# Substitutions at the interface between an antibody Fv and a BolA family protein

## The sequences and the site

Target, a BolA family transcriptional regulator from Gammaproteobacteria: MTDNEIIELIQAELPDARVRPDGEGCNFRIAVTSDAFVGKSLLQQHQILNRILKPALESGELHAVTYDTRTPDS

Starting Fv, heavy and light variable domains: VH: QVQLVQSGAEVKKPGSSVKVSCKASGYTSSSFTLNWVRQAPGQGLEYLGIIFSPIGSANYNEKFKGRVTITADKSTSTAYMELSSLRSEDTAVYYCARFIGGADTPIKGPAVWGQGTMVTVSS VL: DVVMTQSPLSLPVTLGQPASISCRSSQSLLYINGNAYLYWFQQRPGQSPRRLIYQGSNLDSGVPDRFSGSGSGTDFTLKISRVEAEDVGVYYCMQIVGSLRTFGQGTKLEIK

The modelled site comprised the target's N-terminal helix (Asp3 to Glu13), the following loop and strand (Pro15 to Arg20), and outlying residues including Met1, Asp35, Val38, Pro55, Ala56 and Glu61. It was a largely acidic surface interspersed with nonpolar side chains.

All structures and binding effects described here were predicted by computation, and none was measured. Numbering runs sequentially along each chain, with antibody residues marked heavy or light. Each round was compared with its parent, the best design up to that point.

## Heavy-chain loops and light CDR3

In round 1, the predicted outcome of heavy Pro54Phe was a large gain, and the variant became the parent. The starting Fv could not be placed reliably on the target, whereas the new CDR2 phenylalanine lay against target Met1, Glu5 and Leu9. Either this packing or release from proline's backbone constraint could have been responsible.

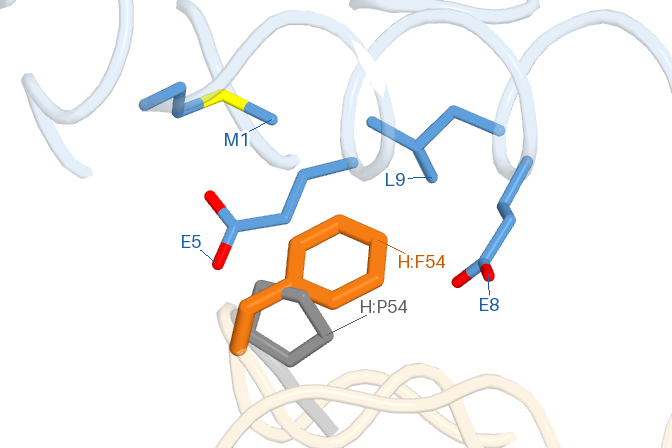
Heavy Pro54Phe beside target Met1, Glu5, Glu8 and Leu9, with the old side chain gray, the new one orange and target residues blue. In every panel, a dashed line is a polar contact in that particular model; a bond that most other predictions lack is treated as absent in the text.

With heavy Asp104Glu in round 2, predicted binding suffered, and the parent was kept. Both acids formed a salt bridge from CDR3 to target Arg20, but glutamate lost the main-chain hydrogen bond to target Val19. Its extra methylene may have preserved the charge pair at the expense of backbone alignment.

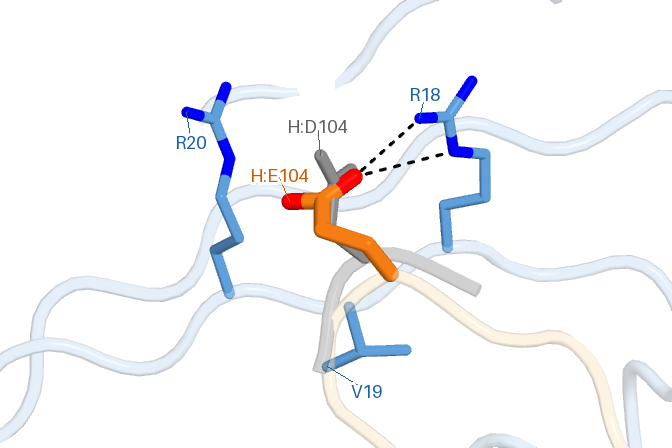
Heavy Asp104Glu with target Arg18, Val19 and Arg20.

The complex bearing heavy Pro106Gly and Ile107Gly, in round 3, was predicted to be looser, and the pair was dropped. Backbone hydrogen bonds to target Gln11 replaced packing against target Gln11, Pro15, Asp16 and Arg18 and a main-chain bond to Pro15. Despite new contacts elsewhere, heavy Asp104 also let go of target Val19 and Arg20, suggesting that the glycines left CDR3 too flexible.

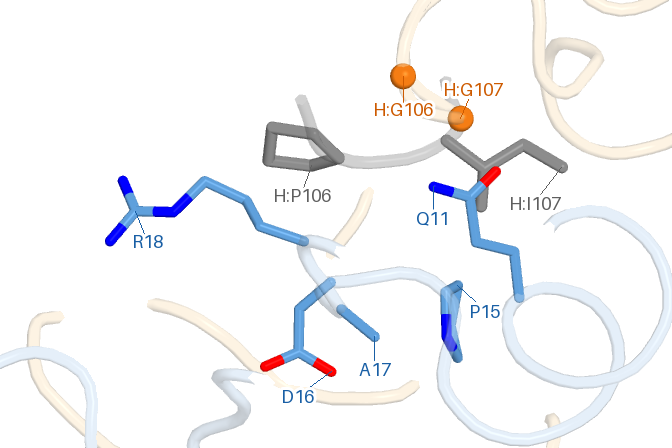
Heavy Pro106Gly and Ile107Gly with target Gln11 and Pro15 to Arg18.

Round 4 combined heavy Ile55Phe with light Ser99Asp for a computed loss, and neither was retained. The isoleucine had nestled among target Leu9, Pro55, Ala56 and Glu61, of which phenylalanine kept only Pro55. The aspartate brought negative charge close to target Glu13. Poorer fit, repulsion or both may have contributed.

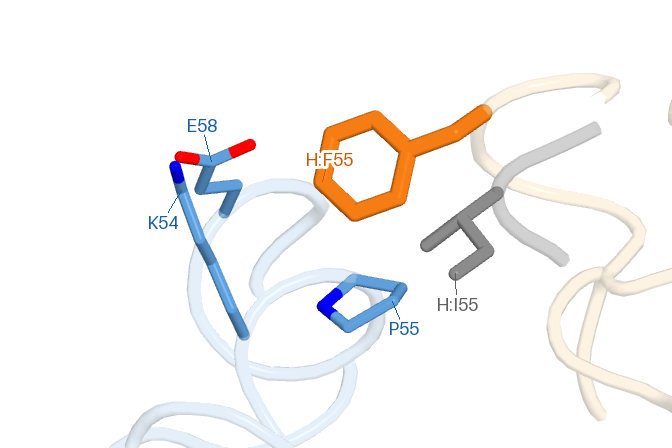
Heavy Ile55Phe near target Lys54, Pro55 and Glu58, with the old binder superposed on the new pose.

With light Ser99Gly in round 5, predicted binding was essentially unaffected, and the parent stood. Serine had only grazed target Glu13, and glycine was similarly marginal. The salt bridge between heavy Asp104 and target Arg20 disappeared without evident cost, suggesting that it mattered less than the neighbouring backbone bond.

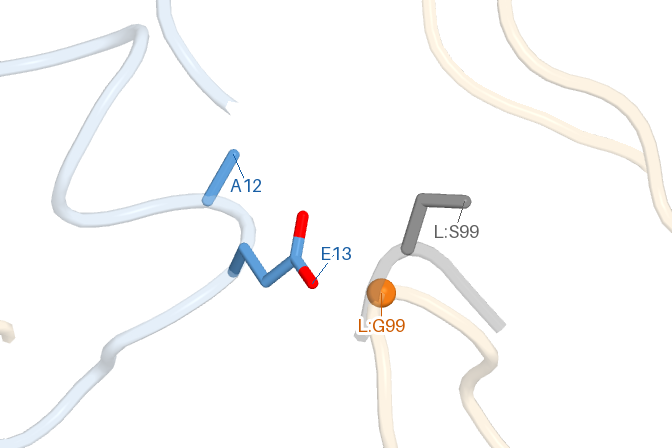
Light Ser99Gly with target Ala12 and Glu13.

Heavy Phe32Gln and Ile107Gly, in round 6, gave a complex expected to be looser and were discarded. Either residue at heavy position 32 merely brushed target Glu8. The glycine kept the main-chain bond to target Pro15 but gave up isoleucine's packing on target Gln11 and Pro15. Hydrogen bonds from heavy Ser31 to target Glu5 and heavy Asp104 to target Val19 also vanished. The contacts pointed toward the glycine, although its effect was not isolated.

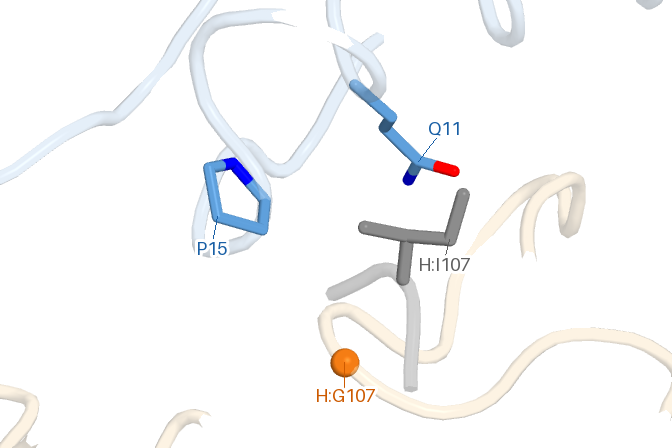
Heavy Ile107Gly with target Gln11 and Pro15.

## Heavy CDR3 along the N-terminal helix

In round 7, the modelled result of heavy Gly102Gln was a gain, and this variant became the parent. Glutamine, like glycine, made only glancing contact with target Ile7 and Gln11. Target Glu8 acquired a hydrogen bond from the heavy Gly101 backbone while losing its salt bridge to heavy Arg98. The benefit may have been indirect, as the contacts did not clearly explain it.

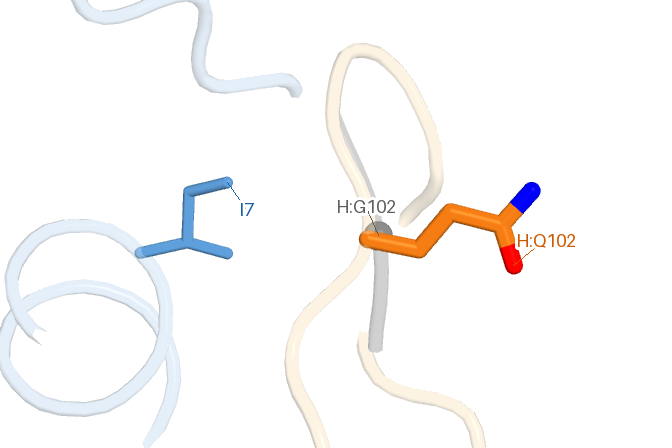
Heavy Gly102Gln with target Ile7.

With heavy Ile100Glu and Ala103Lys in round 8, predicted binding improved, and both were carried forward. Heavy position 100 remained peripheral, while lysine packed against target Ile7, which alanine had scarcely reached. Heavy Phe99 added packing on target Ala12, and the heavy Gln102 backbone bonded to target Gln11. Lysine's long aliphatic stem and positive tip plausibly suited this acidic helix, but neither substitution was tested alone.

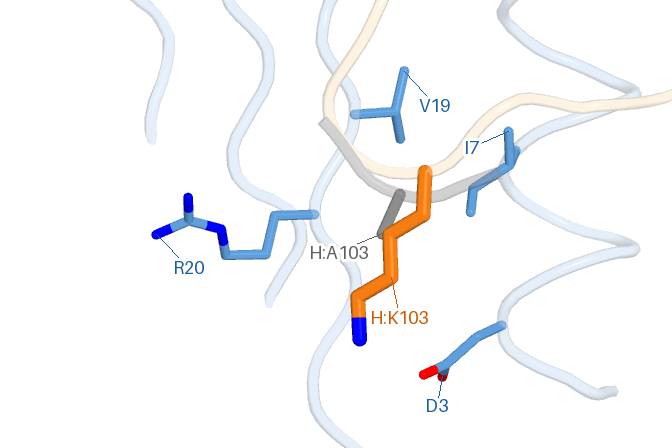
Heavy Ala103Lys with target Asp3, Ile7, Val19 and Arg20.

The complex with heavy Gly101Lys, in round 9, was predicted to be far looser, so glycine stayed. Lysine reached target Asn4 and formed a salt bridge with target Glu8, but the backbone bond to Glu8 was lost, as was the packing of heavy Phe99 against target Glu8, Gln11 and Ala12. A long side chain here probably levered the loop away from the helix.

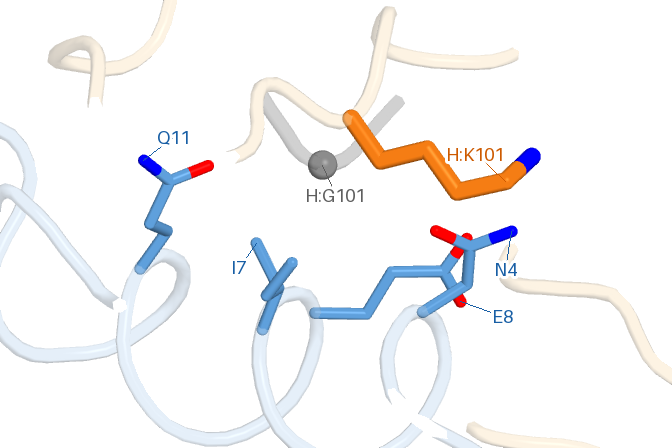
Heavy Gly101Lys with target Asn4, Ile7, Glu8 and Gln11.

## The light-chain loops and heavy CDR1

In round 10, the computed outcome of light Gly98Asn was neutral, and the parent was retained. Both residues only skimmed target Ala12, Glu13 and Pro15, and the added amide found no hydrogen-bonding partner on the target.

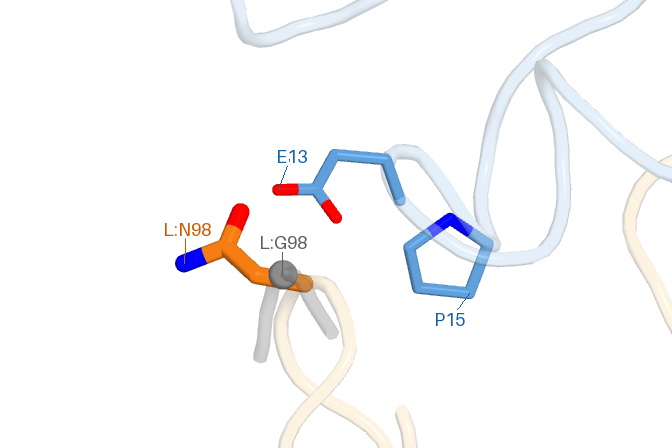
Light Gly98Asn with target Glu13 and Pro15.

With heavy Thr33Lys and light Tyr31Arg in round 11, predicted binding suffered greatly, and both were set aside. Lysine rested against target Glu8 without threonine's hydrogen bond, while arginine exchanged tyrosine's packing on target Asp16 for a salt bridge with target Asp35. Heavy Phe99 again lost its packing on target Glu8 and Gln11. Complementary charge apparently could not offset the disturbed fit, whichever substitution caused it.

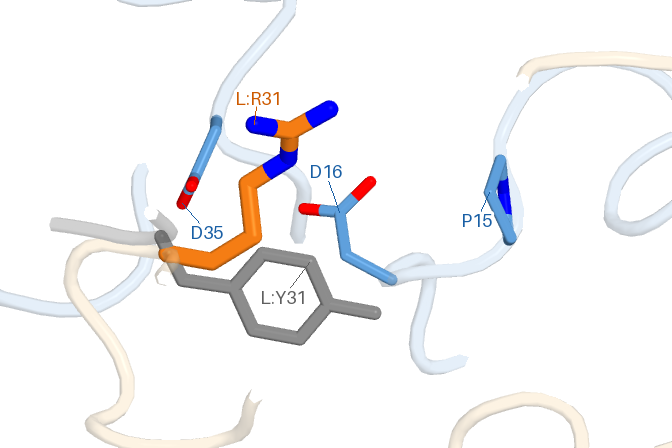
Light Tyr31Arg with target Pro15, Asp16 and Asp35.

Light Ile96Leu, in round 12, gave a complex expected to be about as tight as the parent's and was not adopted. Both isomers packed against target Pro15, consistent with tolerance of either aliphatic shape. A new salt bridge from heavy Lys103 to target Asp3 brought no evident advantage.

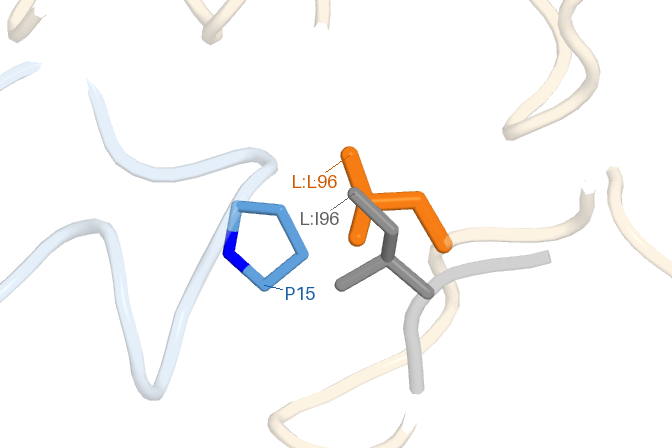
Light Ile96Leu with target Pro15.

## The flanks of the site

In round 13, heavy Phe54Ala produced neither a predicted gain nor a loss, and phenylalanine remained. Alanine kept contact with target Glu5 but not Met1 or Leu9, while heavy Ile55 took up packing on target Met1. The ring thus seemed dispensable in this background, suggesting that round 1 owed more to the removal of proline.

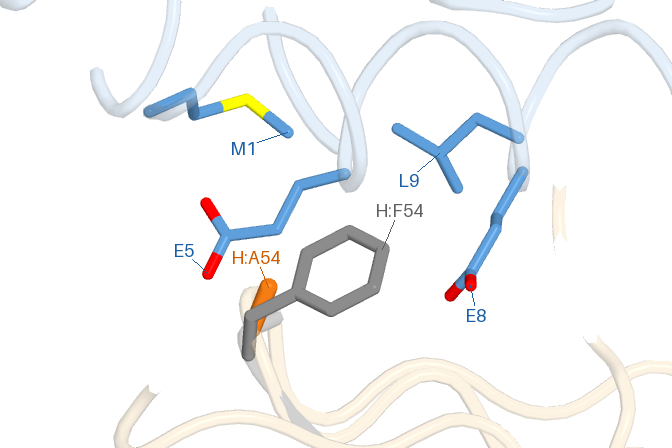
Heavy Phe54Ala with target Met1, Glu5, Glu8 and Leu9.

With light Ile32Ala in round 14, modelled binding was little changed, and the parent stood. The backbone hydrogen bond to target Asp35 persisted as packing moved from target Asp35 and Val38 to Pro72. Side-chain bulk appeared to matter little here.

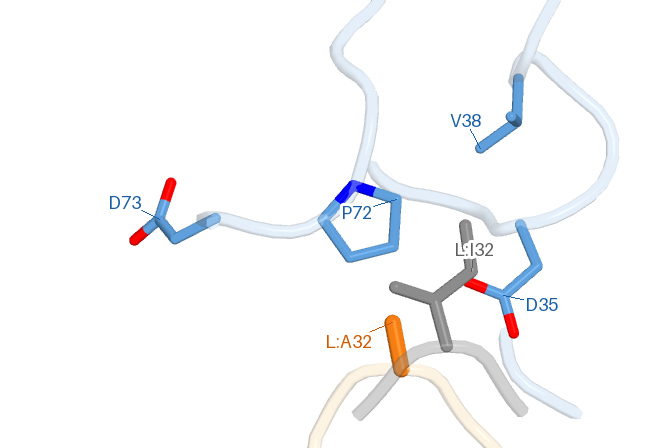
Light Ile32Ala with target Asp35, Val38, Pro72 and Asp73.

## The helix face around target Ala12

The complex bearing heavy Phe99Trp, in round 15, was predicted to bind much like the parent, which was kept. Tryptophan preserved the packing against target Glu8, Gln11 and Ala12 and added a hydrogen bond to the Glu8 backbone. Either aromatic ring seemed able to cover this surface.

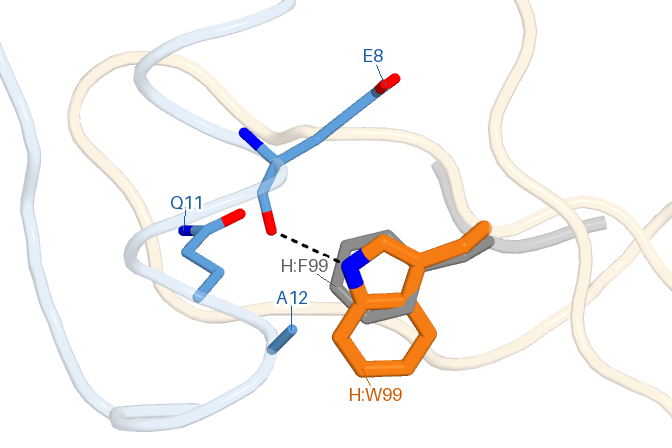
Heavy Phe99Trp with target Glu8, Gln11 and Ala12.

In round 16, the predicted outcome of heavy Phe99Arg was a large loss, and it was rejected. Arginine also bonded to the backbone of target Glu8 but packed only against Ala12, and heavy Gln102 lost its bond to target Gln11. Set beside tryptophan, this implied that broad aromatic packing mattered more than the added hydrogen bond.

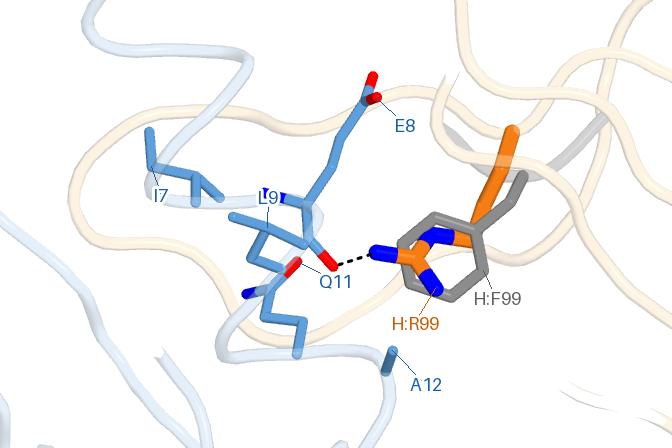
Heavy Phe99Arg with target Ile7, Glu8, Leu9, Gln11 and Ala12.

With heavy Phe52Ser and Ile107Ser in round 17, computed binding weakened, and neither was kept. Heavy Ser52 hardly reached target Leu9, whereas phenylalanine had covered both Leu9 and Ala12. Heavy Ser107 retained the contacts with target Gln11 and Pro15, including the main-chain bond. Loss of the ring was therefore the likelier cause, although the two effects were not separated.

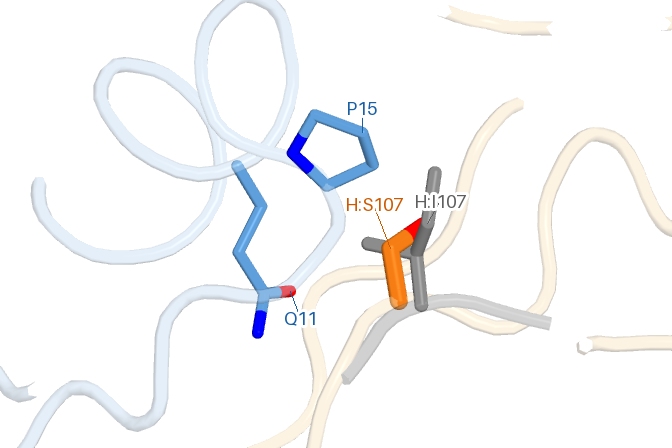
Heavy Ile107Ser with target Gln11 and Pro15.

## The interface as a whole

The best design was that of round 8, which carried heavy Pro54Phe, Ile100Glu, Gly102Gln and Ala103Lys and was predicted to bind far better than the starting Fv.

Final sequence: VH: QVQLVQSGAEVKKPGSSVKVSCKASGYTSSSFTLNWVRQAPGQGLEYLGIIFSFIGSANYNEKFKGRVTITADKSTSTAYMELSSLRSEDTAVYYCARFEGQKDTPIKGPAVWGQGTMVTVSS VL: DVVMTQSPLSLPVTLGQPASISCRSSQSLLYINGNAYLYWFQQRPGQSPRRLIYQGSNLDSGVPDRFSGSGSGTDFTLKISRVEAEDVGVYYCMQIVGSLRTFGQGTKLEIK

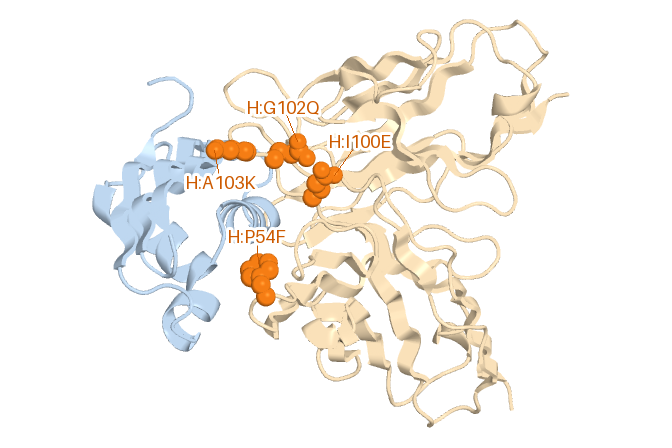
The whole final complex, with the target pale blue, the binder pale orange and side chains that differ from the start as orange spheres.

The predictions favored close coverage of the target's N-terminal helix. This meant an aromatic residue at heavy position 99, whose packing on target Glu8 and Gln11 disappeared in every large loss, with glycine at heavy 101 and glutamine at heavy 102. Heavy Glu100 and Lys103 were favored as a pair. Combined substitutions gave less certain support to hydrogen-bonding threonine at heavy 33, nonpolar heavy Phe52 and Ile55, and aromatic light Tyr31.

Along the target's loop and strand, the models preferred aspartate at heavy 104, with its backbone bonded to target Val19, and probably the rigidity and packing of heavy Pro106 and Ile107. Heavy 54 accepted phenylalanine or alanine, and light positions 32, 96, 98 and 99 tolerated the uncharged replacements tried. The predictions argued against proline at heavy 54, glycines at heavy 106 and 107, and possibly an acid beside target Glu13. Above all, despite the acidic site, they disfavored long cationic side chains that came at the cost of aromatic packing on the helix.